# Mutating a helical minibinder against the transposase InsE

The target was InsE, a transposase protein of the insertion sequence IS3A. The site was a long helical stretch toward its C-terminus.

Target sequence: MTKTVSTSKKPRKQHSPEFRSEALKLAERIGVTAAARELSLYESQLYNWRSKQQNQQTSSERELEMSTEIARLKRQLAERDEELAILQKAATYFAKRLK

Starting binder, 79 residues: SAREVRATFRGLMRQLRAAKRLSREAERASAANKARDIHNFRTALRTLKRDIDDPIAMLYRVARGLGLEEELEAILNGQ

This is the structural model for those sequences.
């Protein structure tokens, strides 16, 4: 992805999520200071975007962990429900024999 | 004795009803996706797993009193 970059700072403009993601990838490769210079951004913008990305990844990781655990517990519940159905079937059979 | 078999069967039915209530509670807890609700789900499921053992023992006692142990084992083995 190539974008023409001025060395002077420019008036604030809105940055797409895609642009912010690419800017952080560049900062990871060449450092925040160099990336800010190349993209005509303030370093504070990149640090802020990095912080938000890290918080979002951590939150997304927790949500995935919770979803995975819920799925595991649901499988265990389904197994217990199958056992209960079998036990109920046996109880129903014996109820007919007891009158 | 027939009285003992019927008493055991009534106990069995109470335990099965309680286990079904726990299953419904676990299912309700499973609808949430917050840490507290996961803890409640684990707790309900653990209680449910523990409480299935008593109904199984009661089924064997009823089956012995009725002469139906082979039939019970067939049912429990998914036959």

All structures and outcomes here were computed, and no affinity was measured. Each variant was built on and compared with the working design, the best so far, and its mutations were discarded unless noted.

## Binder helices 2 and 3

Glu70Ala removed a negative charge from binder helix 3. The starting binder could not be placed reliably on the target, so the glutamate had no identifiable partners. Provided this was the only change, the predicted hold on the target stayed about the same. The placement remained uncertain.

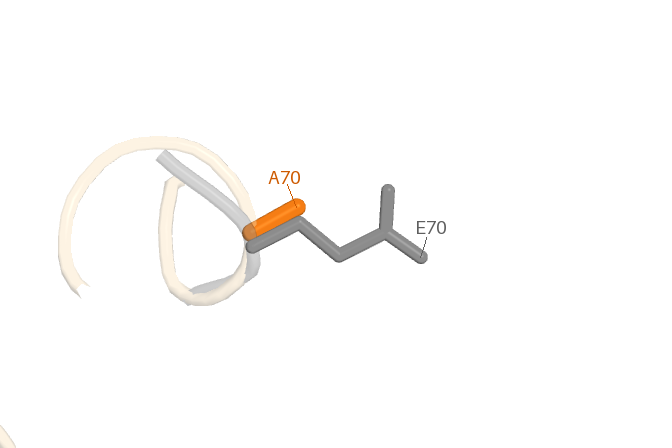
Glu70Ala, with no target residue near enough to draw; close-ups show old side chains in gray, new ones in orange and target residues in blue. Each close-up shows one of several predicted models, with close polar atoms joined by dashes; only those that persist from model to model count as bonds in the text.

Ile52Ala shortened a hydrophobic residue in helix 2, whose partners were also unknown. Predicted binding went down relative to the working design. Neither model was reliable enough for contacts to explain why.

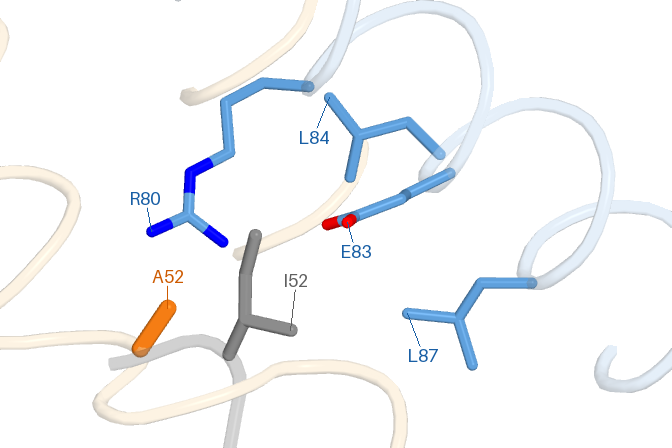
Ile52Ala with target Arg80, Glu83, Leu84 and Leu87.

Ala31Arg/Asp53Arg/Glu70Ala put two arginines into helix 2 and removed two acids from the still unplaced binder. With these in place, predicted binding was far stronger, and this became the working design. The binder now had a defined position, yet none of the new residues touched the target consistently. Altered charge or folding may have helped, but no single mutation could be credited.

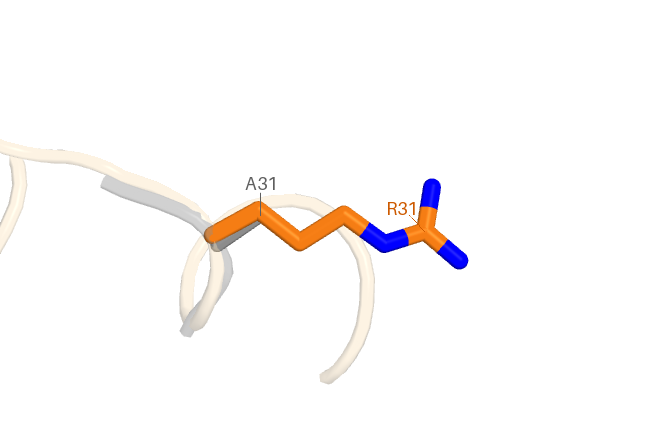
Ala31Arg, with no target residue near enough to draw.

## The middle of the target helix

Ile52Phe enlarged a binder residue that lay against target Glu83, Leu84 and Leu87. The modeled complex suggested that it greatly loosened binding. The ring kept both leucines but lost Glu83. Since alanine had also fared worse, this spot probably suited a medium-sized aliphatic side chain.

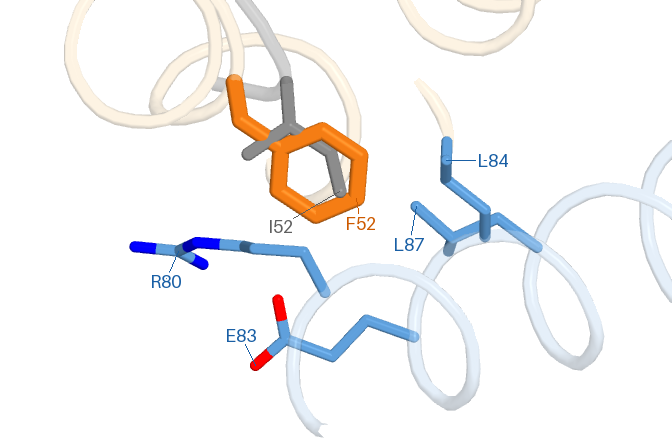
Ile52Phe with target Arg80, Glu83, Leu84 and Leu87.

Leu16Lys placed a charge in binder helix 1, where leucine touched target Leu87. When it was made, predicted binding went down. Lysine met target Leu84 instead, while binder Lys20 lost its hydrogen bond to target Gln88 and binder Phe9 left target Phe94 and Leu98. A charge among leucines was probably costly.

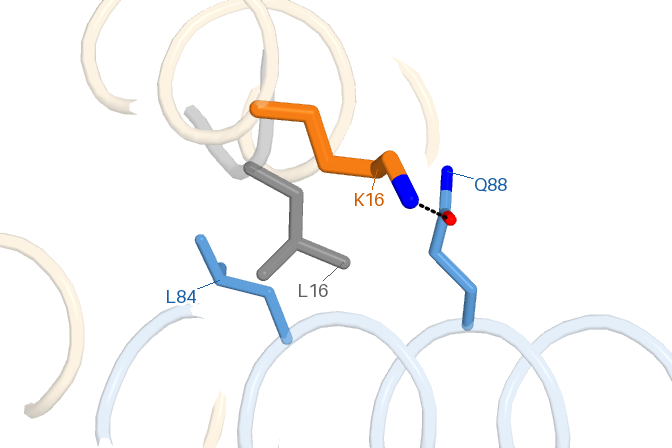
Leu16Lys with target Leu84 and Gln88, the old binder laid onto the new pose.

Leu45Gln made a helix 2 residue polar where it rested on target Leu73, Gln76 and Leu77. This variant's predicted engagement with the target faded sharply. Glutamine retained Leu73 and Gln76 but lost Leu77, suggesting that an amide covered the leucine pair poorly.

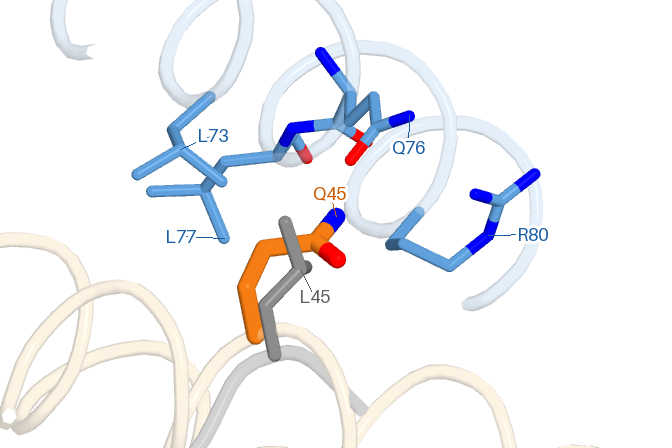
Leu45Gln with target Leu73, Gln76, Leu77 and Arg80.

Phe41Leu removed a binder ring that contacted target Leu73, Lys74 and Leu77. With leucine present, the predicted hold was roughly unchanged. Only the Leu73 contact survived, but the binder shifted: its Phe9 traded target Phe94, Ala95 and Leu98 for Leu87, and its Ala2 and Leu12 gained contacts. These may have offset the losses.

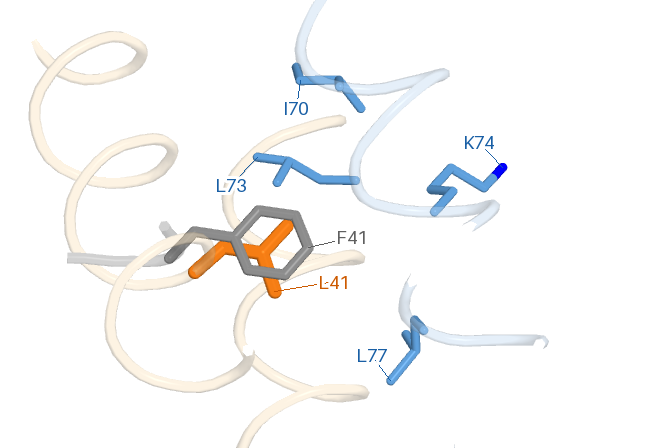
Phe41Leu with target Ile70, Leu73, Lys74 and Leu77.

## Around the junction of binder helices 1 and 2

Asn33Phe replaced a small polar binder residue that grazed target Met66. Predicted binding was far down against the working design. The complex lost its defined arrangement, perhaps because a bulky ring fitted poorly at this edge.

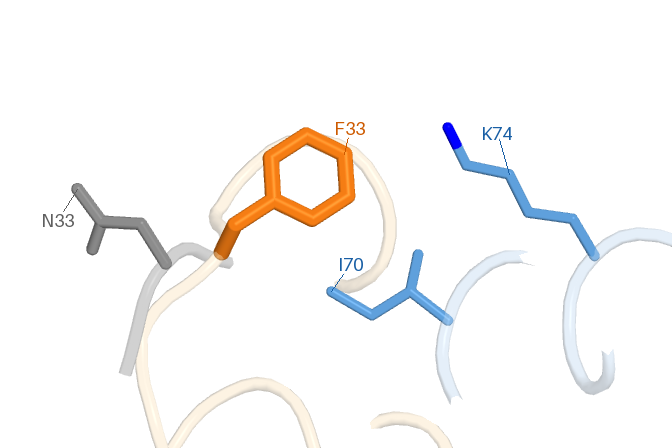
Asn33Phe with target Ile70 and Lys74.

Arg28Gly removed a helix 1 side chain that had no lasting target contact. With glycine in place, predicted binding was about the same. Glycine made no contact either, so the side chain seemed dispensable.

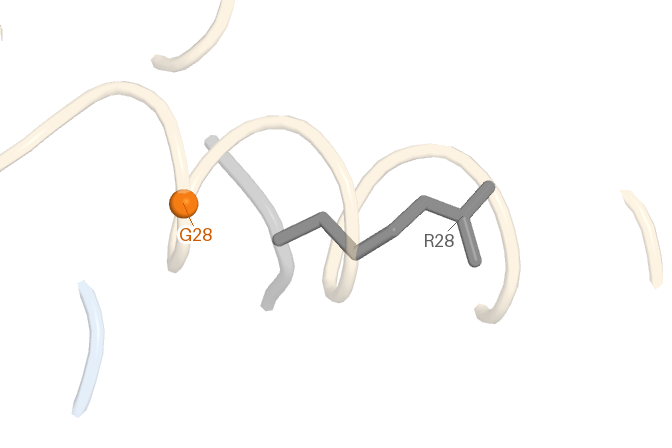
Arg28Gly, the old binder laid onto the new pose, with no target residue near enough to draw.

## The face from target Leu73 to Leu98

Arg6Gln/Lys20His/Phe41Glu changed three binder residues. Arg6 brushed target Leu98, Lys20 hydrogen-bonded to Gln88, and Phe41 covered Leu73, Lys74 and Leu77. The model suggested that the combination greatly loosened binding. No dependable placement remained. An acid beside leucines was a plausible cause, though it was never tested alone.

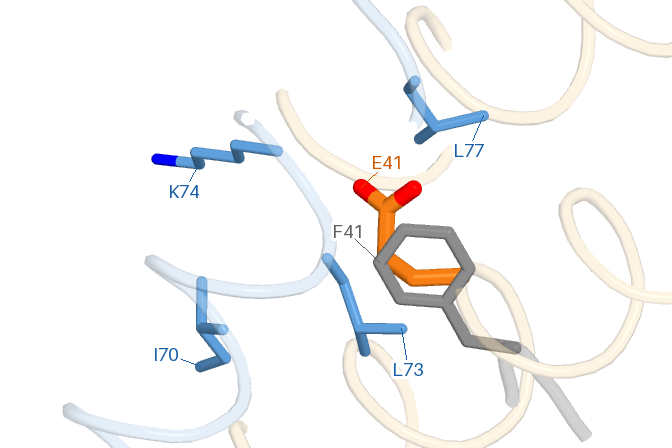
Phe41Glu with target Ile70, Leu73, Lys74 and Leu77.

Leu16Arg again changed the binder leucine next to target Leu87. Once it was made, predicted binding fell steeply, and the binder could no longer be placed. Together with the lysine result, this suggested that the position tolerated positive charge poorly.

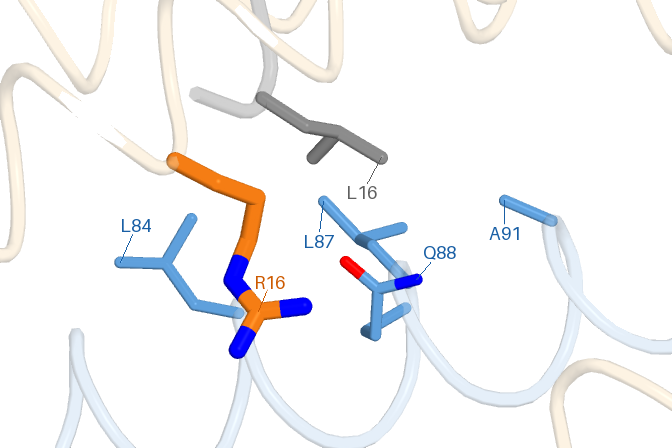
Leu16Arg with target Leu84, Leu87, Gln88 and Ala91, the variant laid onto the earlier pose.

Phe9Glu/Leu12Tyr/Leu72Lys altered three hydrophobic binder residues. Phe9 lay against target Ala91, Phe94, Ala95 and Leu98, Leu12 skimmed Ala91, and Leu72 touched Phe94. The variant's predicted engagement faded drastically, and its position became uncertain. Two new charges facing a nonpolar patch could explain this, but the three effects were inseparable.

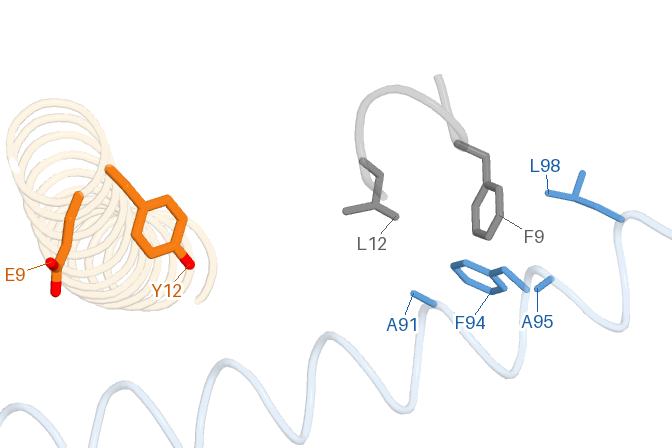
Phe9Glu and Leu12Tyr with target Ala91, Phe94, Ala95 and Leu98, the variant laid onto the earlier pose.

Phe9Tyr/Leu59Pro/Leu76Phe changed the same binder ring and two binder leucines. Leu59 contacted target Leu87, Ala90 and Phe94, while Leu76 only just reached Ile86 and Leu87. With all three present, the predicted hold loosened greatly, leaving no reliable arrangement. Proline may have disrupted helix 2, although the other mutations could have contributed.

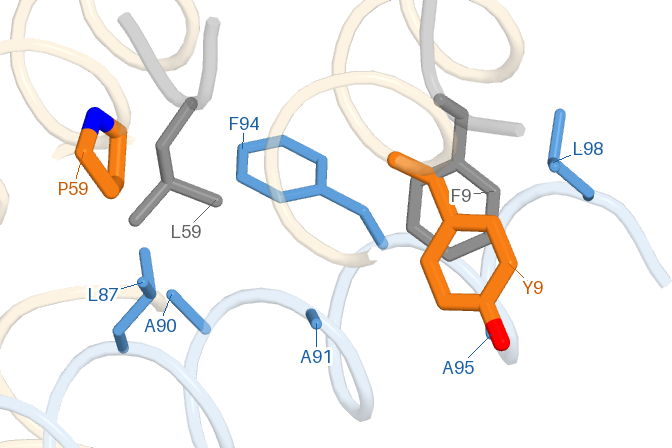
Phe9Tyr and Leu59Pro with target Leu87, Ala90, Ala91, Phe94, Ala95 and Leu98.

## Binder helix 2 along the target

Asn33Tyr revisited the binder asparagine at the fringe of target Met66. Predicted binding was down, though less than with phenylalanine. Tyrosine reached target Ile70, but both results suggested that a ring here cost more than it supplied.

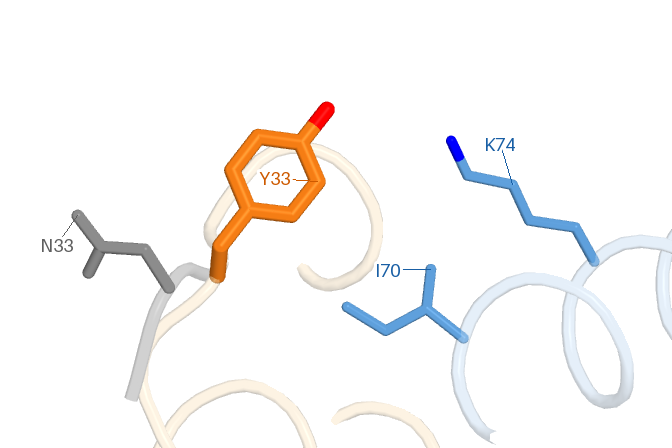
Asn33Tyr with target Ile70 and Lys74.

Phe41Tyr added a hydroxyl to the binder ring beside target Leu73, Lys74 and Leu77. With it in place, predicted binding was stronger, and the mutation joined the working design. Tyrosine kept both leucine contacts and hydrogen-bonded to the target backbone at Leu73 and Lys74, probably adding a polar anchor unavailable to phenylalanine or leucine. Binder Phe9 left target Phe94, Ala95 and Leu98, while binder Ala2, Val5 and Arg6 gained contacts with target Ala91 or Ala95.

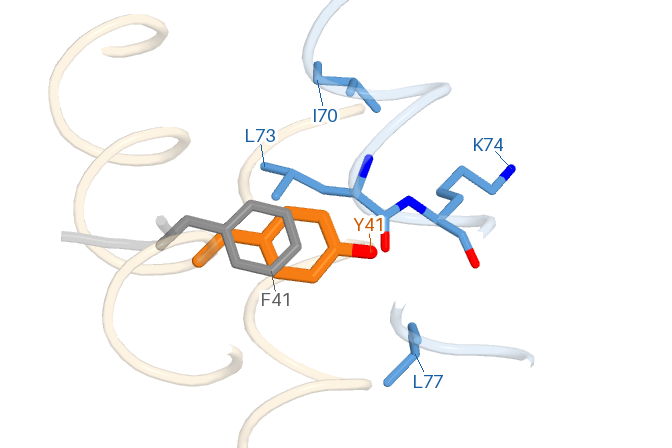
Phe41Tyr with target Ile70, Leu73, Lys74 and Leu77.

Pro55Phe replaced a helix 2 proline that made no consistent target contact. The modeled complex suggested tighter binding, so this mutation was also carried forward. The ring settled against target Leu87 and Ala91, and binder Phe9 and Met13 gained target Leu84, although a few other contacts disappeared. Covering more hydrophobic surface probably helped, and removing proline may have steadied the helix.

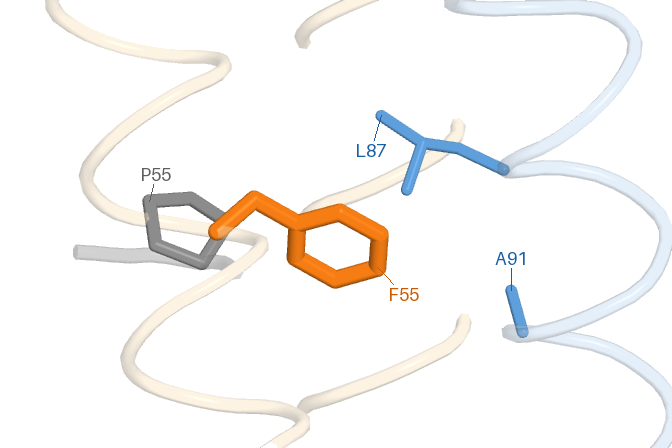
Pro55Phe with target Leu87 and Ala91.

## Binder helix 1 and its neighbors

Leu12Tyr enlarged a binder residue that now touched target Leu84. When it was made alone, predicted binding went down. Tyrosine kept Leu84, and binder Arg31 gained a salt bridge to target Glu63, but binder Ala26 lost target Ile70. These mixed changes offered no clear explanation.

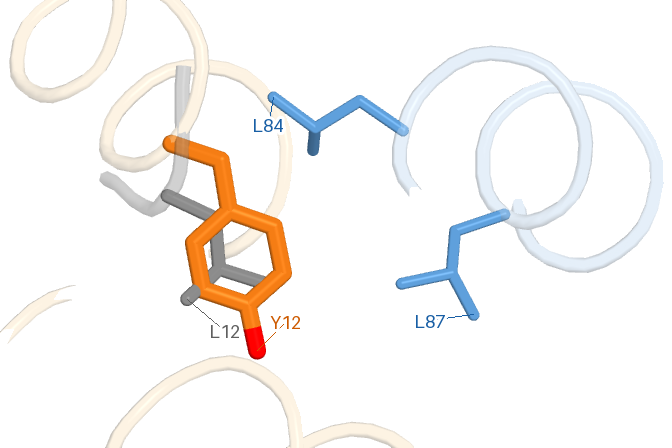
Leu12Tyr with target Leu84 and Leu87.

Lys20Ile/Ala26His/Ile56Val changed three binder contacts. Lys20 lay along target Leu77 and formed a salt bridge with Asp81, Ala26 touched Ile70, and Ile56 touched Leu87. This variant's predicted engagement faded markedly. All three positions kept their nonpolar partners, but the salt bridge vanished and binder Leu16 lost target Arg80. The missing charge pair was a plausible contributor, though no variant isolated it.

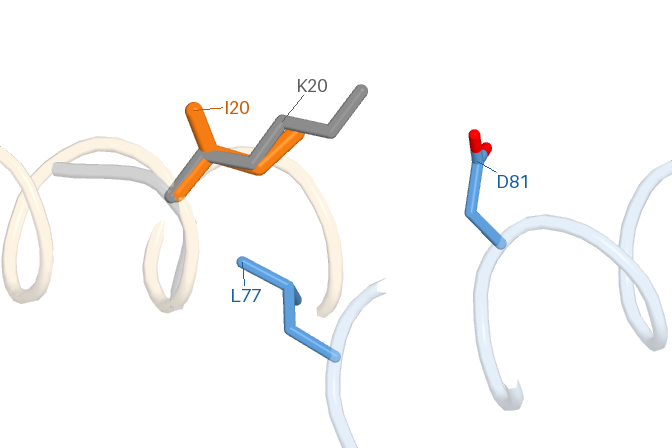
Lys20Ile with target Leu77 and Asp81.

Arg6Trp/Ala26Tyr/Phe55Trp put larger aromatic side chains at binder positions touching target Ala95, Ile70 and the Leu87/Ala91 pair, respectively. With these present, the predicted hold loosened. Trp6 added target Ala91 and Thr92, Tyr26 added Met66, and Trp55 kept the same partners. However, binder Tyr41 lost its hydrogen bond to target Leu73, and binder Glu27 and Lys49 lost contacts. The combined bulk may have disturbed the existing fit.

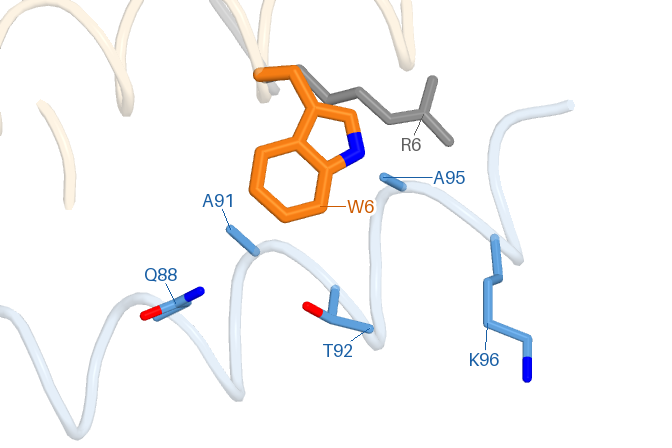
Arg6Trp with target Gln88, Ala91, Thr92, Ala95 and Lys96.

## What the target wants from a binder

The best design carried Ala31Arg/Phe41Tyr/Asp53Arg/Pro55Phe/Glu70Ala. Its interface was modeled with confidence, and its predicted binding far exceeded that of the start.

Final sequence: SAREVRATFRGLMRQLRAAKRLSREAERASRANKARDIHNYRTALRTLKRDIRDFIAMLYRVARGLGLEAELEAILNGQ

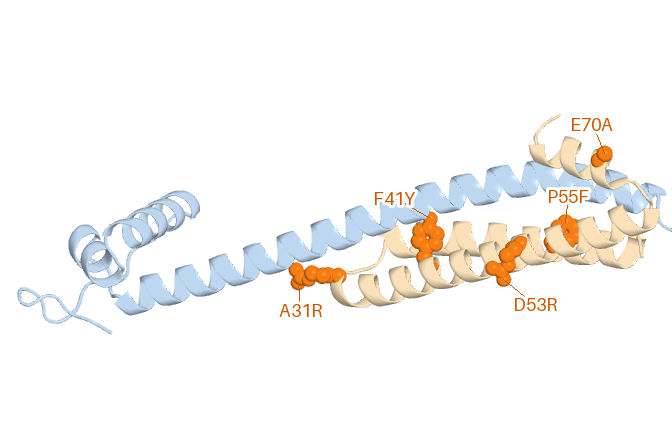
The final complex, with the target pale blue, the binder pale orange and side chains that differ from the start as orange spheres.

The predictions favored continuous hydrophobic cover along the target helix. Binder Tyr41 and Leu45 met target Leu73, with Leu45 also covering Leu77. Binder Phe9, Leu12, Leu16 and Ile52 surrounded target Leu84, while binder Phe55 and Ile56 covered Leu87. Farther along, binder Val62, Leu66, Leu68 and Leu72 enclosed target Phe94, although that patch was never probed by a single mutation.

Polar contacts bordered this strip. Binder Tyr41 hydrogen-bonded to the backbone of target Leu73, and binder Lys20, Glu27 and Arg42 formed salt bridges with target Asp81, Lys74 and Glu69, respectively.

On the binder, the predictions favored tyrosine at 41, phenylalanine at 55, isoleucine at 52 and leucine at 12, 16 and 45, along with the arginine-bearing triple mutation as a set. They argued against positive charge at 16, a polar amide at 45, alanine at 52, and rings at 12, 33 or 52.